Editing a minibinder against a ricin B lectin domain-containing protein

The target, from a ricin B lectin domain-containing protein of Actinomycetes, has this sequence: MPPIPVKPGVYRFYAHIIGPPALITAREHAVEHGLPVNTDRPLYPPILQEWAIQPAEPVPGAPYVISLADDFDEDASTNPGLVVTDQKLWANNVNRDQWTKWTFAPGIGGLQIIDEKDQLALKAGHFGQQIELVTPHKADFHQIWTLDFLRPIDG

The starting binder, a minibinder of 69 residues, has this one: SIEYFLEQFEKLDLRDLVEEIKKEGVSLSTVKDAVRNILKVMGAEEELSPEEFEELVELAFEEIKEALQ

Folding the sequences together gives this model.
Amino acid sequence: MPPIPVKPGVYRFYAHIIGPPALITAREHAVEHGLPVNTDRPLYPPILQEWAIQPAEPVPGAPYVISLADDFDEDASTNPGLVVTDQKLWANNVNRDQWTKWTFAPGIGGLQIIDEKDQLALKAGHFGQQIELVTPHKADFHQIWTLDFLRPIDG
Amino acid sequence: SIEYFLEQFEKLDLRDLVEEIKKEGVSLSTVKDAVRNILKVMGAEEELSPEEFEELVELAFEEIKEALQ
């Protein structure tokens, strides 16, 4: 089943749970697997909640990689990219080819963000809770995301 | 153009989504929001005027309604 094609760009990802929007948010401080990536409320400045989506390879139909859009603390060659370890979401700046590959599937009211390898979906938790990967379910609103396009990726 | 994005939308395999919509019995408003979000991530909102984008959404939504019977 072909995945949803996503225009490369900088996005925020939010789920509509009870209360404020639940955003995919990197923590500021790395631990053993990188930055934990949590569900959180909107932040100001939003630098840890803005994510670049790009094809993993320059070929049609390739899955995507997702990384922080802006340097928040680095002059580094890469920003931290999303990786899955033990069914939890992290961001780290190890080799880009080791970042998790994502596909996007339709859900009720929005999109699922799917780990291509393990076919698990991102699910929002409580605010401050690390995002986990779960069996896809198109009607589980905590795993249905709006991808809100903010701007093109700077060249 | 509207025609380009509608053609791309028609290439999507939405059978699993349609089956889940029928099972859950969700409102047509929720279904239309899902269609809108798909078209947004495909880049249609940035390439079309607001009026053209809403026309595209209506056309794609009509195709989903037809699939729902």
């Amino acid at each position: 089943m072909p995945p949803i094609p996503v225009k490369p760009g900088v996005y925020r990802f939010y789920a509509h749970i009870i209360g404020p929007p639940a955003l995919i948010t990197a923590r500021e401080h790395a631990v053993e697997h990188g930055l934990p990536v949590n569900t959180d409320r909107p932040l100001y400045p939003p630098i840890l909640q803005e994510w670049a989506i790009q094809p993993a390879e320059p070929v049609p139909g390739a899955p995507y990689v997702i990384s922080l859009a802006d340097d928040f603390d680095e002059d580094a060659s890469t920003n931290p990219g999303l990786v899955v370890t033990d069914q939890k979401l992290w961001a780290n700046n190890v080799n880009r080819d080791q970042w998790t590959k994502w596909t996007f599937a339709p859900g009720i009211g929005g999109l699922q963000i799917i780990d291509e390898k393990d076919q698990l979906a991102l699910k929002a938790g409580h605010f401050g809770q690390q995002i986990e990967l779960v069996t896809p379910h198109k009607a589980d609103f905590h795993q249905i995301w709006t991808l809100d396009f903010l701007r093109p990726i700077d060249g | 153009s509207i025609e380009y994005f509608l053609e791309q939308f028609e290439k999507l395999d939405l059978r699993d989504l349609v089956e889940e919509i029928k099972k859950e019995g969700v409102s047509l408003s929720t279904v239309k929001d899902a269609v809108r979000n798909i078209l947004k991530v495909m880049g249609a909102e940035e390439e079309l005027s607001p009026e053209e984008f809403e026309e595209l959404v209506e056309l794609a939504f009509e195709e989903i309604k037809e699939a729902l019977q």

The site is a patchwork of target loops and strands. The binder's second helix lies along target Pro106, Gly107 and Ile108, with acidic side chains near target Lys138. Its third helix runs past target Gly109 toward the nonpolar Ile4, Val6, Leu111 and Leu147, and binder loops reach target Met1 and Phe149. All structures and changes in binding here are computed, not measured. Each trial edits the incumbent, the best design so far.

As we decide what to keep, should Asp13Val/Asn37Leu bind worse than the starting design? Yes, it is predicted to bind far worse, and we discard it. Binder Asp13 sits in a loop against target Met1, while Asn37, in the third helix, hydrogen bonds to the backbone of target Gly109. A leucine side chain cannot make that bond, which may matter. But the variant has no reliable placement on the target, and we cannot divide the loss between the edits.

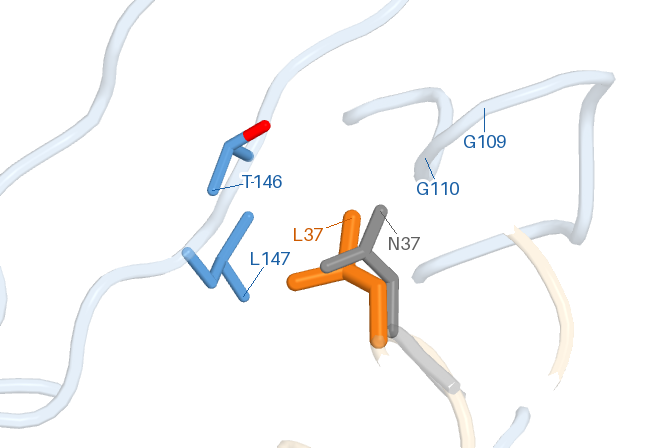
Asn37Leu near target Gly109, Gly110 and Thr146, with the old side chain in gray, the new one in orange and target residues in blue. Here and below, any dashes link polar atoms that lie close in one sampled model; the discussion ignores those that don't recur across predictions.

Is Leu12Ile/Asp33Tyr worse at binding than the incumbent? No, it is predicted to be better, and both edits carry forward. In the binder's loop, Ile12 keeps leucine's contact with target Ile4 and adds Pro5. On the third helix, Asp33 has no lasting partner, whereas tyrosine reaches target His16 and Gly109. Either edit could help by burying more surface, so the credit belongs to the pair.

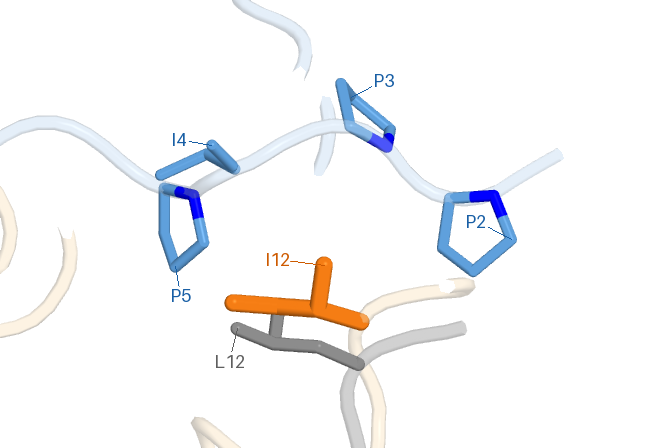
Leu12Ile beside target Pro2, Pro3, Ile4 and Pro5.

Can we order Asp13Ala without worrying about losing binding? No, predicted binding drops sharply, and the incumbent stays. The binder's aspartate rests against target Met1, and with alanine no dependable complex emerges. Aspartate often stabilizes the start of a helix, and this one comes just before the second, so its role may be partly structural.

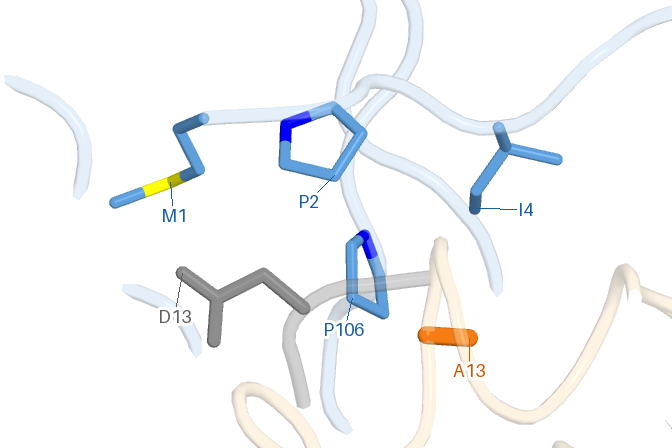
Asp13Ala, laid onto the earlier design's pose, near target Met1, Ile4 and Pro106.

Does Val41Tyr strengthen or weaken the complex? It weakens the modelled complex greatly, so we keep valine. From the binder's third helix, Val41 nestles among target Val6, Leu111 and Leu147, while its backbone hydrogen bonds to that of target Lys7. The tyrosine variant finds no convincing fit, probably because the ring needs more room than such a close approach allows.

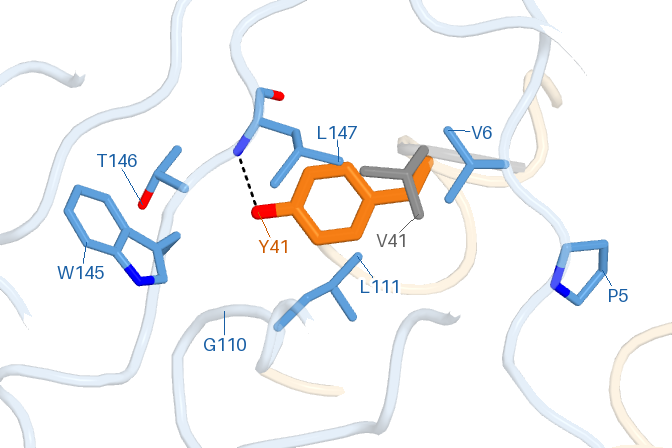
Val41Tyr among target Val6, Leu111, Trp145 and Leu147.

Should we expect Glu46Ser to bind worse than the incumbent? No, it should bind about as well, and the incumbent is unchanged. The binder's loop glutamate leans on target Phe149, while serine gives that up and hydrogen bonds to target Lys7. One interaction seems to pay for the other.

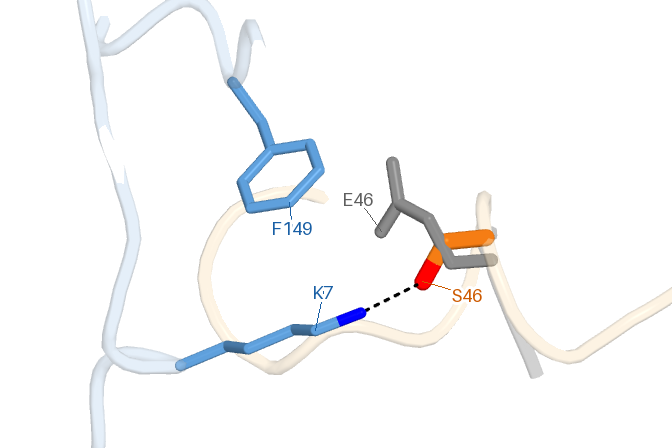
Glu46Ser with target Lys7 and Phe149.

Is Leu17Arg a poorer binder than the incumbent? Yes, far poorer in the prediction, and we drop it. Leu17, on the binder's second helix, covers target Pro106, Gly107 and Ile108 and also meets Lys138. With arginine, the binder cannot be placed with any certainty. A likely reason is that a positive charge suits neither this largely nonpolar stretch nor the neighboring lysine.

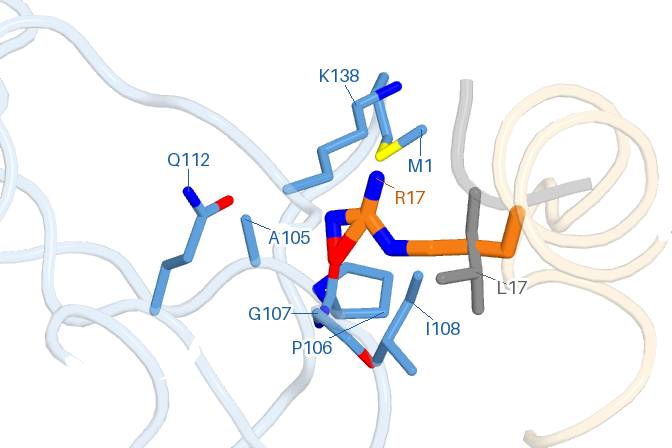
Leu17Arg beside target Pro106, Gly107, Ile108 and Lys138.

Can we make Asp13Trp without sacrificing binding? No, binding is expected to fall steeply, so aspartate stays. In place of the binder's contact with target Met1, we get no trustworthy arrangement to inspect. Small alanine and large tryptophan both fare badly, as does the pair containing valine, which suggests that the carboxylate matters more than size.

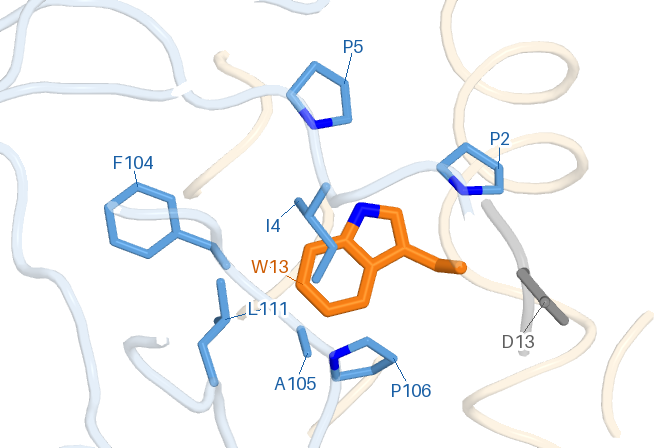
Asp13Trp, laid onto the earlier design's pose, near target Ile4, Pro5, Phe104 and Pro106.

Does Glu20Gln tighten or loosen the complex? It is predicted to do neither, and we retain glutamate. From the binder's second helix, both side chains lie against target Ile108, Lys138 and Ala139. Glutamine has nearly the same shape without the charge, so a negative charge appears dispensable here despite the nearby lysine.

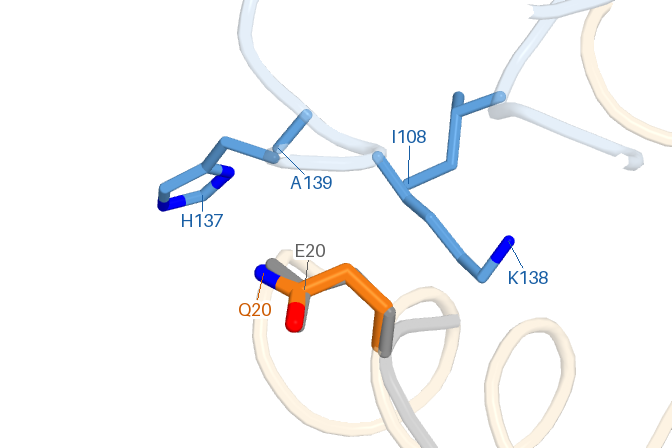
Glu20Gln beside target Ile108, Lys138 and Ala139.

In choosing what to keep, should we expect Asp16Glu/Glu20Lys to bind worse than the incumbent? Yes, its computed binding is far worse, and the pair is set aside. On the binder's second helix, position 16 touches target Lys138 before and after. Lys20, however, only grazes target Ile108, His137, Lys138 and Ala139, and binder Glu24 loses its hold on Ile108. Repulsion between the lysines is plausible, though this trial alone cannot separate the edits.

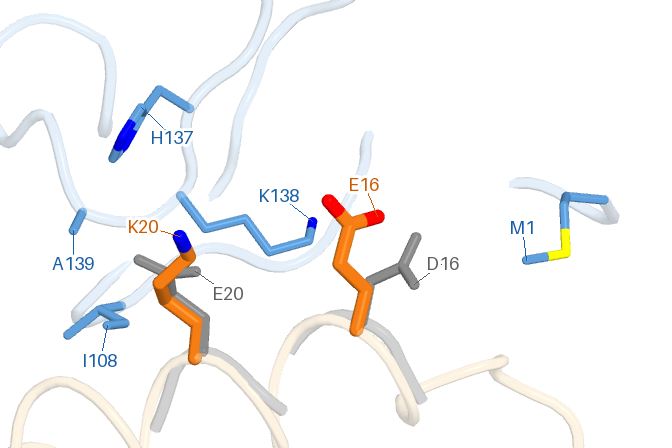
Asp16Glu/Glu20Lys near target Met1, Ile108, Lys138 and Ala139.

Is Asp16Glu alone worse at binding than the incumbent? No, it is predicted to be better, and it becomes the new incumbent. Both acids contact target Lys138, so the contacts do not explain the gain, although the longer glutamate may bring its charge to the lysine more comfortably. The result also points to Glu20Lys as the likely source of the preceding loss.

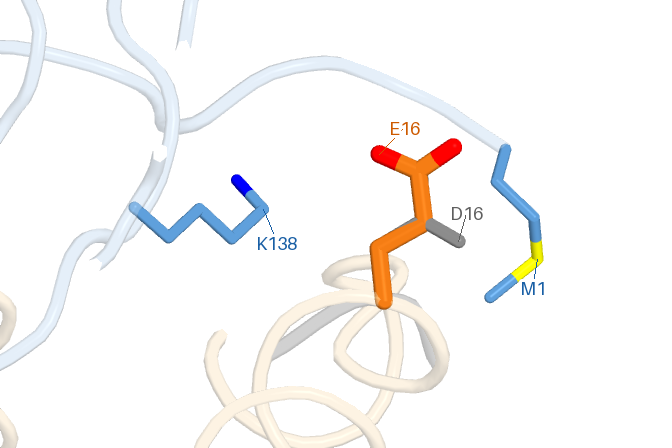
Asp16Glu with target Met1 and Lys138.

With Glu16 in the binder, can we order Glu20Gln without losing binding? Yes, predicted binding holds steady, though with no gain the edit is not adopted. Glutamine again preserves the contacts with target Ile108, Lys138 and Ala139. The neutral amide is thus tolerated with either acid at binder position 16.

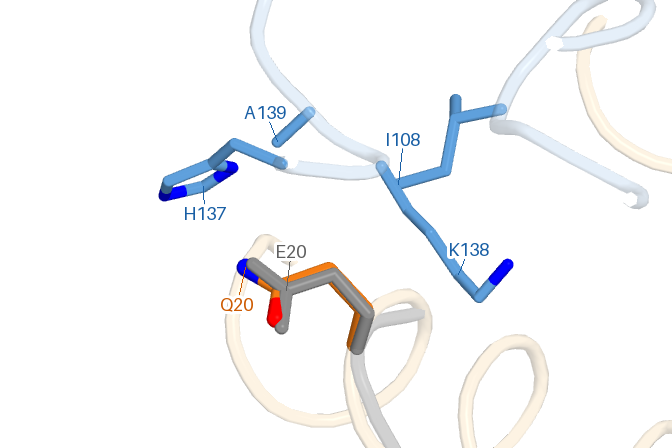
Glu20Gln near target Ile108, His137, Lys138 and Ala139.

Does Val41Tyr strengthen or weaken the complex of this newer incumbent? It weakens it severely in the prediction and is again rejected. Valine's contacts with target Val6, Leu111 and Leu147, and its backbone bond to Lys7, give way to an uncertain placement. An improvement on the binder's second helix apparently does nothing to make room for a ring on the third.

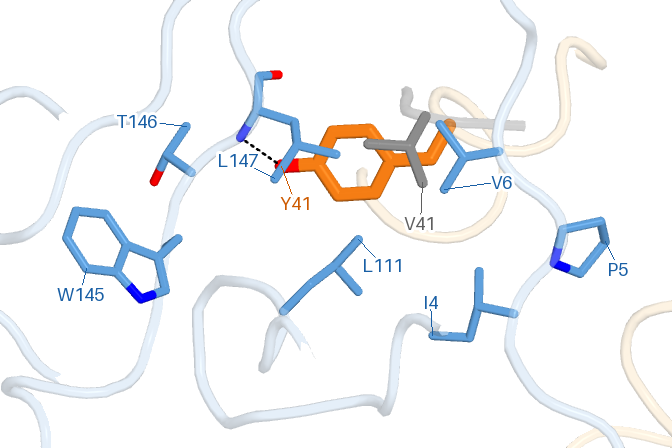
Val41Tyr near target Ile4, Val6, Leu111 and Leu147.

Should Val41Ala bind worse than the incumbent? No, it is predicted to bind far better, and we carry it forward. Alanine gives up target Val6 but keeps Leu111, Leu147 and the backbone hydrogen bond with Lys7. Elsewhere, binder Ile38 gains target Pro106, and binder Tyr33 settles back against target His16. The smaller side chain may let the whole third helix seat better, and alanine also favors a helix more than valine does.

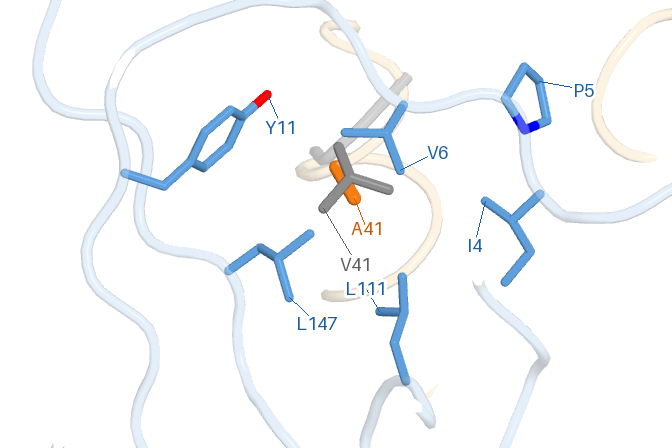
Val41Ala among target Val6, Tyr11, Leu111 and Leu147.

Is Leu17Ile/Tyr33Asp worse at binding than the incumbent? Yes, it is predicted to be worse, and neither edit is kept. Binder Ile17 meets the same target residues as leucine. Asp33, though, loses tyrosine's hydrogen bond and close contact with target His16 and only brushes Gly109. Binder Glu20 also parts from target Ala139, and binder Glu24 from target Ile108. The returning charge or isoleucine's different branching could each contribute.

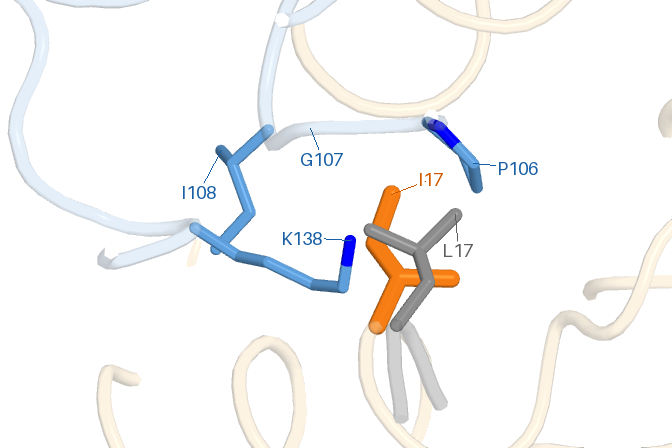
Leu17Ile against target Pro106, Gly107, Ile108 and Lys138.

Can we introduce Gly43Glu without putting binding at risk? No, a large loss is predicted, and glycine stays. This binder loop residue scarcely reaches target Lys7, and the variant has no well-defined position on the target, so contacts offer little explanation. Glutamate might seem a natural partner for lysine, but the loop may need a backbone shape that only glycine adopts easily.

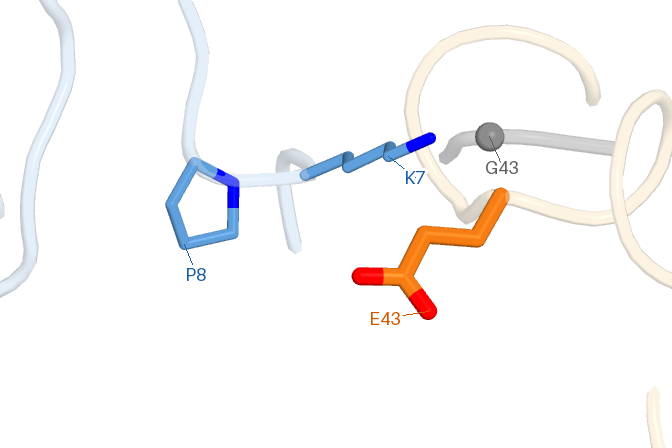
Gly43Glu near target Lys7 and Pro8.

Does Ile38Ala strengthen or weaken the complex? It weakens the computed complex greatly, so we keep isoleucine. From the binder's third helix, Ile38 spans target Ile4, Pro106 and Leu111. Alanine hardly reaches Ile4 and Leu111, and binder Ala41 loses its contacts with target Leu111 and Leu147 as well. Nonpolar bulk at position 38 appears to support the fit of the next helical turn too.

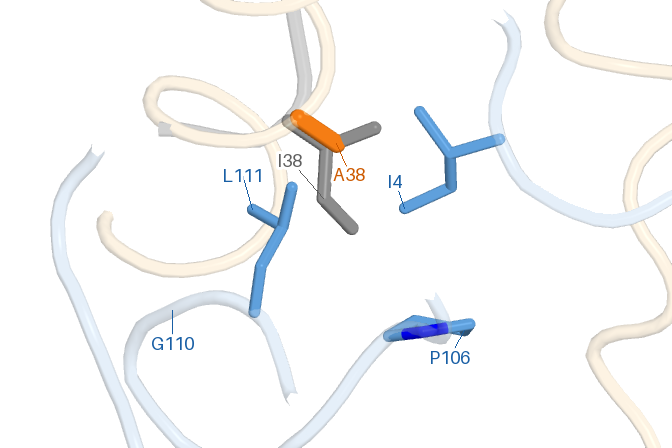
Ile38Ala among target Ile4, Pro106 and Leu111.

Weighing Ala41Ser against the incumbent, should we expect it to bind worse? Yes, it is predicted to be worse, and alanine remains. Serine preserves the backbone hydrogen bond with target Lys7 and the contact with Leu111, but loses Leu147. Being small is evidently not enough, perhaps because a hydroxyl is costly to bury among leucines.

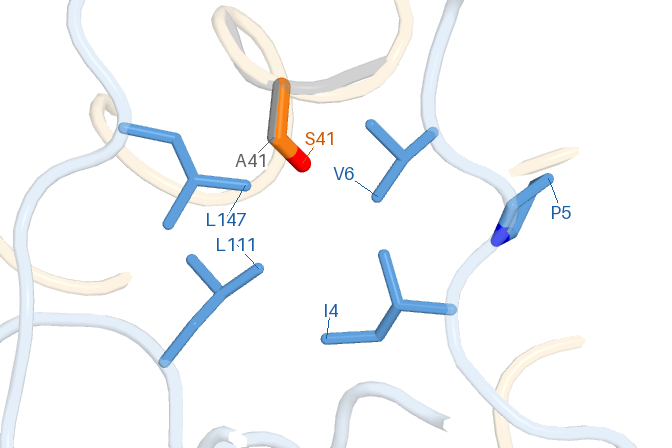
Ala41Ser beside target Val6, Leu111 and Leu147.

Is Val26Phe/Met42Phe a poorer binder than the incumbent? Yes, much poorer by prediction, and we discard it. In a binder loop, Phe26 adds target Ala139 and Phe141 to valine's contact with Ile108. On the third helix, Phe42 adds target Ile4 to methionine's contact with Pro5. Yet binder Ile12 loses target Pro106, and binder Glu20 and Glu24 both lose target Ile108. One or both rings may gain local contact while propping the rest of the interface apart.

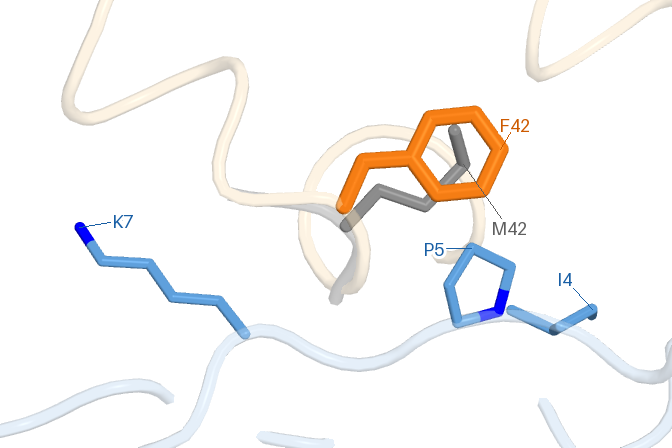
Met42Phe near target Ile4, Pro5 and Lys7.

Can we order Tyr33Thr without worrying about binding? Yes, binding is expected to hold steady, and the incumbent stays as it is. Threonine loses the hydrogen bond and ring contact with target His16 and only skims Gly109, so the contacts do not explain the tie. Tyrosine appears dispensable at this binder position. The earlier paired results may instead reflect a cost of aspartate here, or the edits that accompanied it.

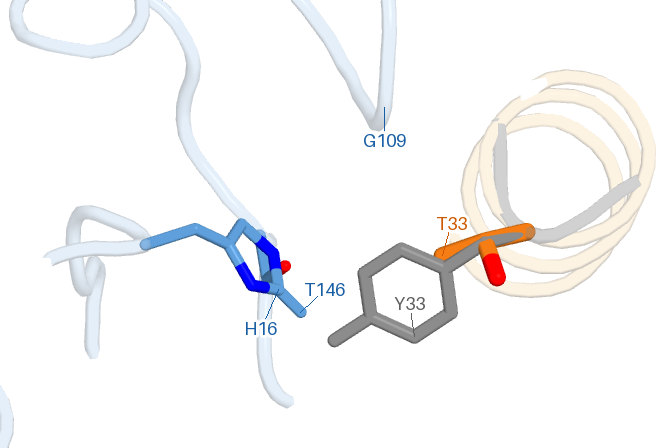
Tyr33Thr beside target His16, Gly109 and Thr146.

The best design overall carries Leu12Ile/Asp16Glu/Asp33Tyr/Val41Ala. It is predicted to bind far better than the start, with a confidently modelled interface.

Its sequence is: SIEYFLEQFEKIDLRELVEEIKKEGVSLSTVKYAVRNILKAMGAEEELSPEEFEELVELAFEEIKEALQ

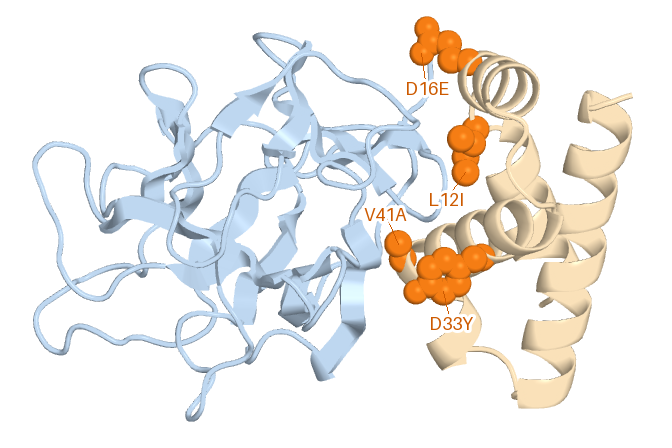
The whole final complex, with the target in pale blue, the binder in pale orange and the side chains that differ from the start as orange spheres.

What, then, does this target want from a binder? The predictions favor a nonpolar center with carefully matched sizes: binder Leu17 over target Pro106 to Ile108, and a substantial Ile38 against target Ile4, Pro106 and Leu111. At binder position 41, where the backbone bonds to target Lys7, they favor a small nonpolar residue, with alanine ahead of valine and serine, and tyrosine far behind.

Around that center, they favor keeping Asp13 and Gly43 in the binder's loops and placing glutamate at position 16 beside target Lys138. Binder Ile12 and Tyr33 are favored as a pair, though threonine serves about as well at 33, as do glutamine at 20 and serine at 46. The predictions argue against arginine at 17, against trimming Ile38 to alanine, and against phenylalanines at 26 and 42 together. Lysine at 20, facing the target's own lysine, is probably also best avoided.